# Side-chain replacements in a minibinder against demethylmenaquinone methyltransferase

A site that mixes exposed strands with loops and helices poses a chemical problem: a binder must cover nonpolar side chains while accommodating the backbone groups and charges among them. Here the site belongs to a bacterial demethylmenaquinone methyltransferase, possibly represented by a single domain, and the binder has 64 residues. All structures and outcomes below are computed predictions, and binding has not been measured.

Target sequence: MFDRIASRYDLLNHLLSFGQDVMWRNSAVKHLSDKPDQIVLDAATGTGEMLLALLRKNSNIKAAVGIDMSENMLTVGLQKIKKRRLNNTVMLMPGDAGNIPFIGNSCDAVTMAFGIRNVSNVQAVLKDIYRVLKKKGKVIILEFSLPENKFIKRLYLFHFRRILPVMGTIISGYRYAYRYLNQTVESFPYGIAFCELLLDAGFQNVYNYPMTFGIVTIYCGEKP

Starting binder: MKKSFEDKFEPFAEFAKVFKGPDDGKRWLKFLEENFSDDDDEEDSEENQEFLEVIIEILHFKVK

Backbone model:
Amino acid sequence: MFDRIASRYDLLNHLLSFGQDVMWRNSAVKHLSDKPDQIVLDAATGTGEMLLALLRKNSNIKAAVGIDMSENMLTVGLQKIKKRRLNNTVMLMPGDAGNIPFIGNSCDAVTMAFGIRNVSNVQAVLKDIYRVLKKKGKVIILEFSLPENKFIKRLYLFHFRRILPVMGTIISGYRYAYRYLNQTVESFPYGIAFCELLLDAGFQNVYNYPMTFGIVTIYCGEKP
Amino acid sequence: MKKSFEDKFEPFAEFAKVFKGPDDGKRWLKFLEENFSDDDDEEDSEENQEFLEVIIEILHFKVK
Repeated sequence: MFDRIASRYDLLNHLLSFGQDVMWRNSAVKHLSDKPDQIVLDAATGTGEMLLALLRKNSNIKAAVGIDMSENMLTVGLQKIKKRRLNNTVMLMPGDAGNIPFIGNSCDAVTMAFGIRNVSNVQAVLKDIYRVLKKKGKVIILEFSLPENKFIKRLYLFHFRRILPVMGTIISGYRYAYRYLNQTVESFPYGIAFCELLLDAGFQNVYNYPMTFGIVTIYCGEKP
Repeated sequence: MKKSFEDKFEPFAEFAKVFKGPDDGKRWLKFLEENFSDDDDEEDSEENQEFLEVIIEILHFKVK
């Protein structure tokens, strides 16, 4: 029973994302600086998909590390990194985005994809990211958002509230997990509101870049 | 530390330099040791052991 649910979960995620999660990550990592020999941290890295996108789209990375609290996810990520022969450039370690295990001014860039909406204290995480960044270092955050166009927003929220949980129950049997996802996306600050959080943490040159009609947004900031 | 070893394990050397404290390095070492036990290749086991030796040396230096 549970094995069938697990396999259908992968199918549901693919169908619901329409395969765009790779594209979103590829677009986000292009906001990295052109400066050579960059040291990059990926917070809440999971199985390391953002790290793969970083190395695939950029040739200026000297070393990259991913941190995540889930050792099970990191174990999967280590195998993916080794299989792609990236273990000379990329490393994974256990770590909490709210207490990054590195000294201040040590990283040229910090990325986080689809993790910031789930942390208990967003401002503490953003301030710790600020701490570990070097001067002129960049933060790049990729997160779900809501469309700005009112018509598209209404269609998206109808899908989110009515259709997605029903399909998730039928295909995966994980209705609670998909309902939780809907609730966090709808309640999390996005667009200009999230940019204000970055400004409050001390970042400058803050901007956002919405994608896919505004359902996902890239946020960038720079440490002065 | 051997020259070829440093080249092979460059990302570890870069991040070992910037750990906030020795406990962070020890936690990292423990995670790697747990994952080395799943290797099914003797060559990978030797590489993992060489890597552990480098990390231990770096942590020892920082503690002193």

In the starting model, binder helix 1 lies across the target's strands, the following loop runs beside target P101 to I103, and helix 2 reaches the target helix bearing E71, T75 and L78. Each step is compared with the reference, the best design up to that point. Replacements always refer to the binder.

## The loop contacts and flanking helices

Step 1, F51Y in helix 3, ranks level with the reference. F51 has no persistent target contact, and the tyrosine only grazes target N87, apparently too little to matter. The starting design remains the reference.

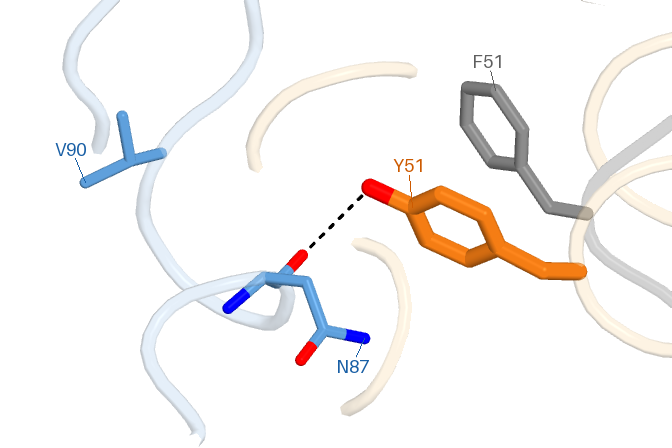
F51Y near target N87 and V90, with the old binder superposed on the new pose; in close-ups the old side chain is gray, the new one orange and target residues blue. Dashes in these pictures mark polar contacts in a single prediction; the text counts only contacts that most of the models share.

Step 2, F19Y in the loop, leaves the score essentially unchanged and is not kept. The ring stays against target M93 but exchanges F102 for P101. Binder R27 gains a salt bridge to target E71, while binder K20 loses its hydrogen bond to target N99, so gains and losses may cancel.

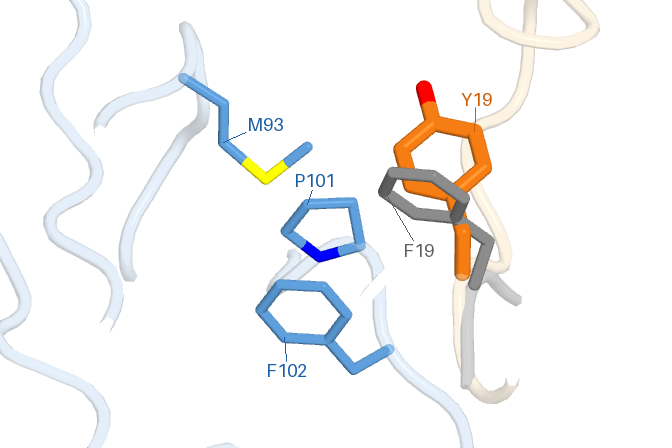
F19Y with target M93, P101 and F102.

Step 3, D24E in helix 2, ties with the reference, which stands. Both acidic side chains rest against target P101, suggesting that this contact tolerates an extra methylene group.

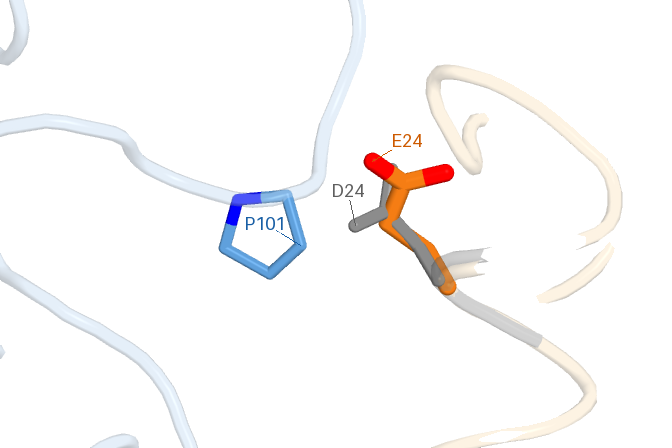
D24E beside target P101.

Step 4 combines P11L, V18D and F31W, and comes out far behind in the prediction. In the reference, binder P11 meets target A63 and N88 to V90, V18 meets target F102, I103 and S106, and F31 meets target E71, L74, L78 and P94. The variant cannot be placed reliably and is dropped. Putting a carboxylate against the nonpolar F102 and I103 is a plausible cost, but the replacements cannot be judged separately.

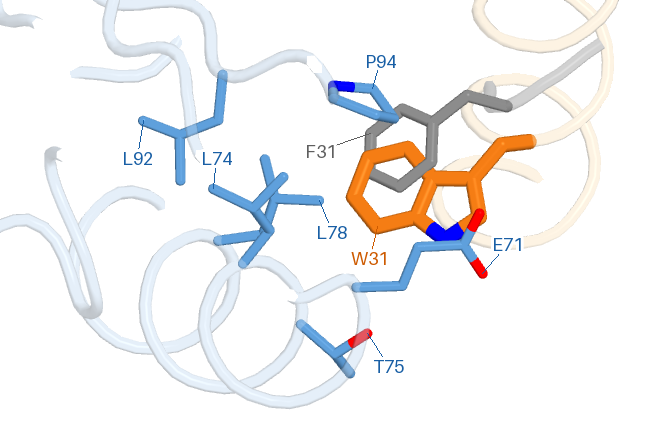
F31W with target E71, L74, T75, L78, L92 and P94.

Step 5, comprising F15Y, K20R and D24E, ranks lower and is also dropped. No dependable pose emerges. Originally, binder F15 covers a nonpolar patch including target I39, A63, V65 and F102, while binder K20 hydrogen-bonds to target N99 and lies near the like-charged R131. Since D24E alone is neutral, suspicion falls on the added hydroxyl or the bulkier cation, though neither is isolated.

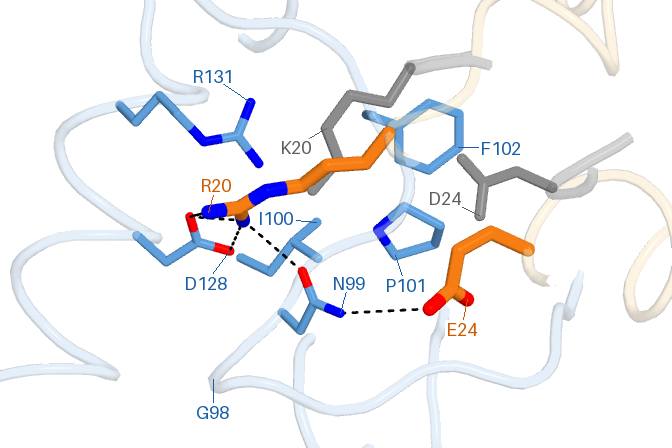
K20R and D24E beside target G98 to F102, D128 and R131.

## Helix 1 and the amino terminus

Step 6, V18L, makes no appreciable difference to the ranking and is set aside. Leucine retains the backbone hydrogen bond to target I103 and the contacts with I103 and S106, but loses F102. Either aliphatic side chain seems to suit this position.

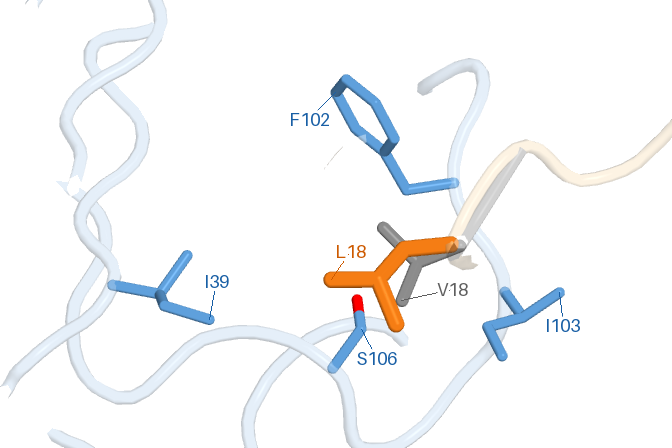
V18L with target I39, F102, I103 and S106.

Step 7, M1G, is superior by the score and becomes the reference. Neither residue makes lasting contact with the target, so the contacts do not explain the gain.

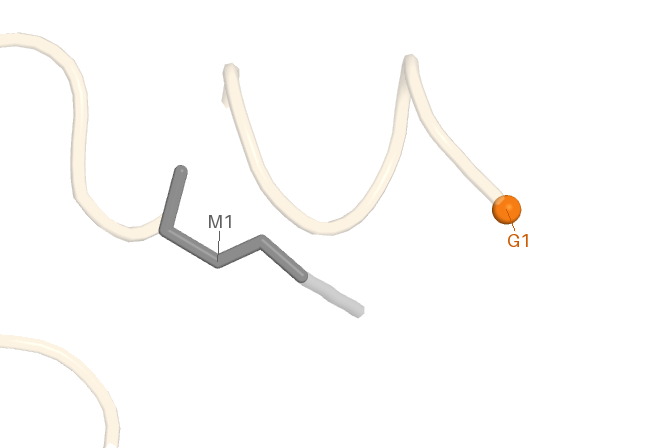
M1G, with the old binder superposed on the new pose and no target residue close enough to draw.

Step 8, F15L, comes out ahead in the prediction and is carried forward. Leucine keeps target A63, V65, M91 and F102 while giving up I39 and A64. Binder K8 and F9 now reach target N88, K8 through a backbone hydrogen bond, and binder E10 loses its salt bridge to target K62. A smaller hydrophobic side chain may let the helix settle more favorably on the strands.

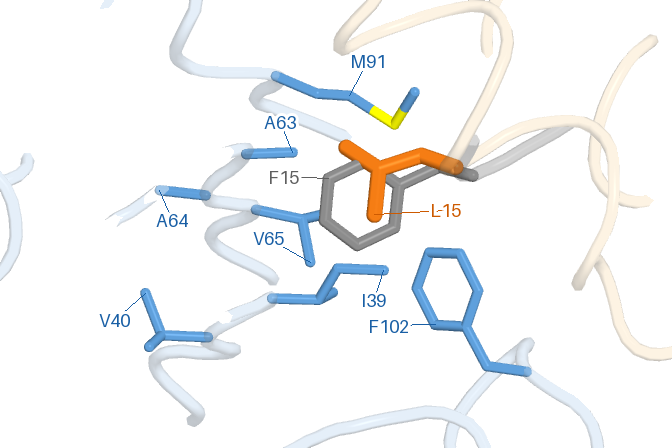
F15L among target I39, V40, A63, A64, V65, M91 and F102.

## The methionine patch and its surroundings

Step 9, F19Q, is far less likely to bind, by the model, and is discarded. Phenylalanine covers target M91, M93 and F102, whereas glutamine merely brushes P101 and the binder adopts a different pose. Given that tyrosine is tolerated here, the position appears to need a broad hydrophobic ring face, which a flexible amide cannot supply.

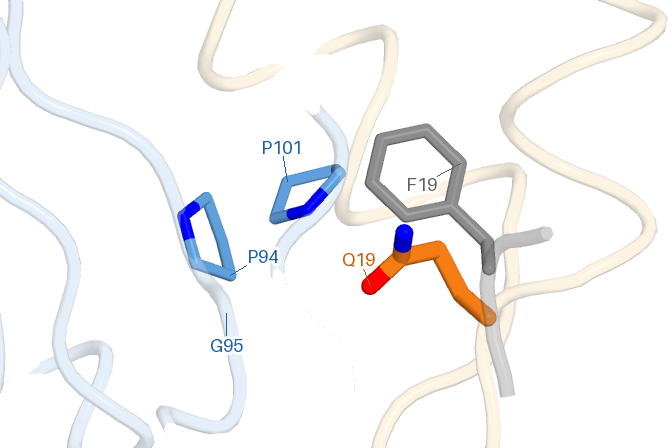
F19Q near target P94, G95 and P101, with the old binder superposed on the new pose.

Step 10 brings together V18L, N35T and F51Y; it ranks higher, and all are retained. Binder L18 keeps the backbone bond to target I103 but lacks valine's contact with F102. Binder T35, like the asparagine before it, hydrogen-bonds to target T75 and touches L78. Binder Y51 now rests against target N87 and hydrogen-bonds to its backbone, which the phenylalanine side chain cannot do. V18L and F51Y were each neutral on an earlier reference and N35T is untested alone, so the credit belongs to the combination.

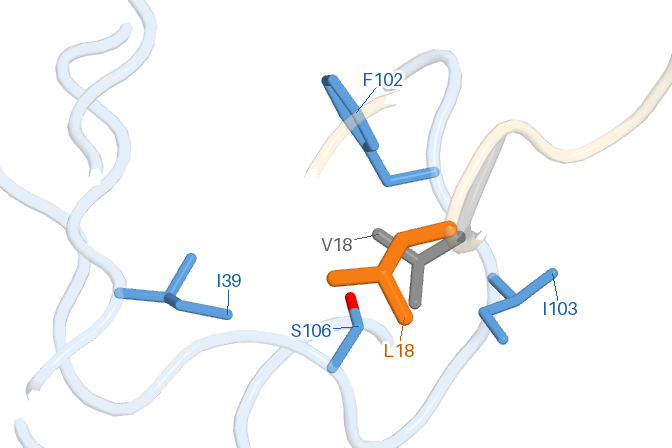
V18L with target I39, F102, I103 and S106.

Step 11, F12L in helix 1, is more likely to bind, by the model, and gives the new reference. Leucine preserves contact with target N88, V90 and M91 and releases T89, while binder E14 loses its salt bridge to target K62. The gain may reflect an easier fit against the strand, although no new contact accounts for it.

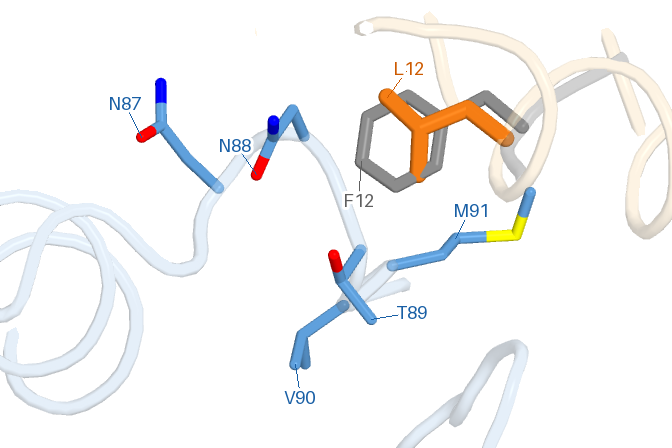
F12L along target N87 to M91.

Step 12, W28A in helix 2, is markedly inferior by the score and is not adopted. Tryptophan lies against target M91 and M93 and hydrogen-bonds to the backbone of L92. Alanine reaches only M93, and binder F19 also loses target M91. The indole probably matters because it both covers the methionines and offers an NH to the strand.

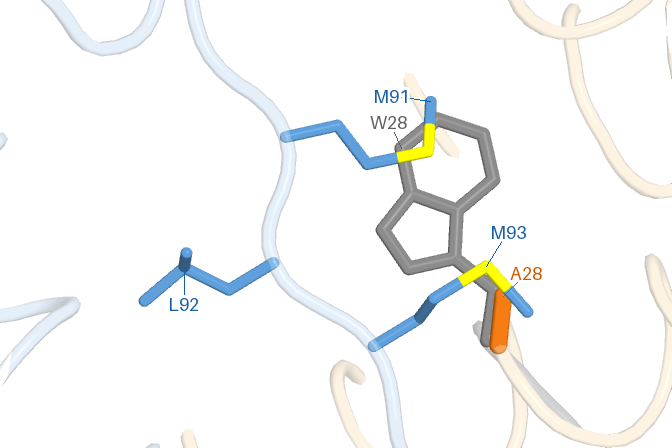
W28A beside target M91, L92 and M93.

Step 13, with L15Q, F19Y and Y51D, falls far behind in the prediction, leaving the reference in place. The model finds no trustworthy arrangement for the complex. Glutamine would put a polar amide where leucine meets target A63, V65 and M91, and aspartate cannot reproduce tyrosine's reach or hydrogen-bond donation to target N87. F19Y was tolerated earlier, making the other two likelier causes, but their shares are unknown.

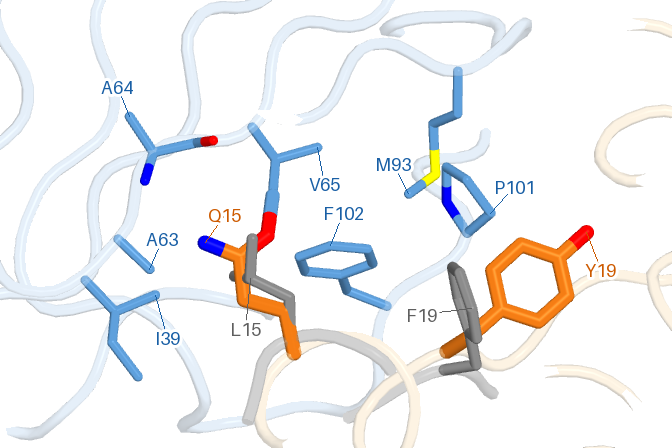
L15Q and F19Y with target I39, A63, A64, V65, M93, P101 and F102.

## The edges of the interface

Step 14, S37G in helix 2, ranks about the same and is not kept. Neither residue engages the target steadily. The hydrogen bond from binder T35 to target T75 disappears without evident penalty.

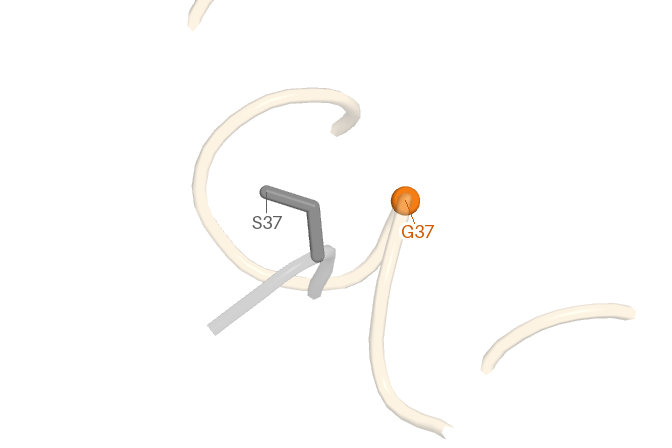
S37G, with no target residue near enough to draw.

Step 15, F9M in helix 1, is on a par with the reference, which stands. Methionine takes over the contact with target N88. Binder K8 loses its hold on that residue, perhaps offset by the restored salt bridge from binder E14 to target K62.

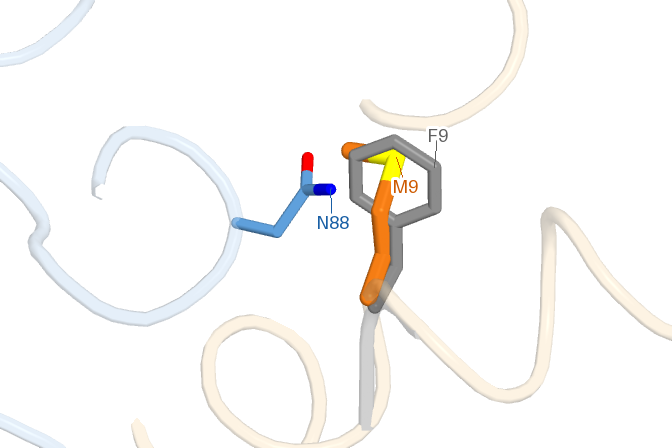
F9M beside target N88.

Step 16, F9Y, comes out neither ahead nor behind and is not retained. Tyrosine also lies against target N88, and the same salt bridge returns. This position seems to accept several sizeable side chains.

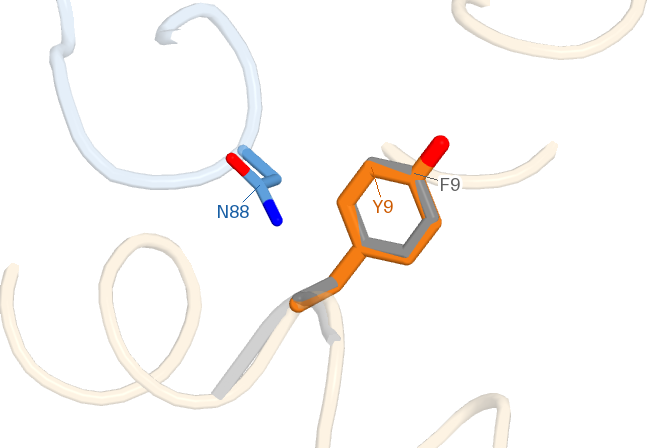
F9Y beside target N88.

## The complete interface

The best design is that of step 11, carrying M1G, F12L, F15L, V18L, N35T and F51Y. It ranks far above the starting binder, and its interface is predicted with confidence.

Final binder: GKKSFEDKFEPLAELAKLFKGPDDGKRWLKFLEETFSDDDDEEDSEENQEYLEVIIEILHFKVK

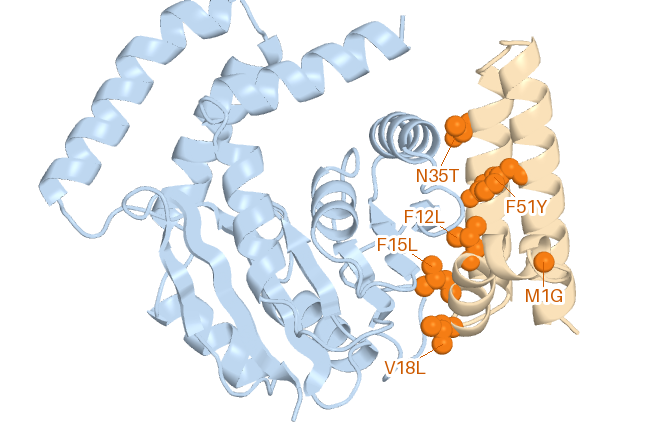
The final complex, with the target pale blue, the binder pale orange and side chains that differ from the start as orange spheres.

The predictions favor hydrophobic cover of target M91, M93 and F102, supplied by an aromatic ring at binder position 19 and a tryptophan at 28 that also bonds to the target L92 backbone. Over the strands, they prefer leucine to phenylalanine at binder positions 12 and 15. Valine or leucine serves at 18, where the binder backbone, together with that of K20, pairs with the target loop at I103 and P101.

Around this center, the favored design has binder F31 against target L74 and P94, T35 bonded to target T75, and Y51 bonded to target N87, although their individual contributions are unresolved. Binder positions 9, 24 and 37 tolerate the changes tried, and salt bridges to target K62 appear dispensable. The clearest things to avoid, by the model, are an amide in place of the ring at 19 and truncation at 28. Polar or charged groups at 15 and 18 are also suspect, though that evidence comes only from combined replacements.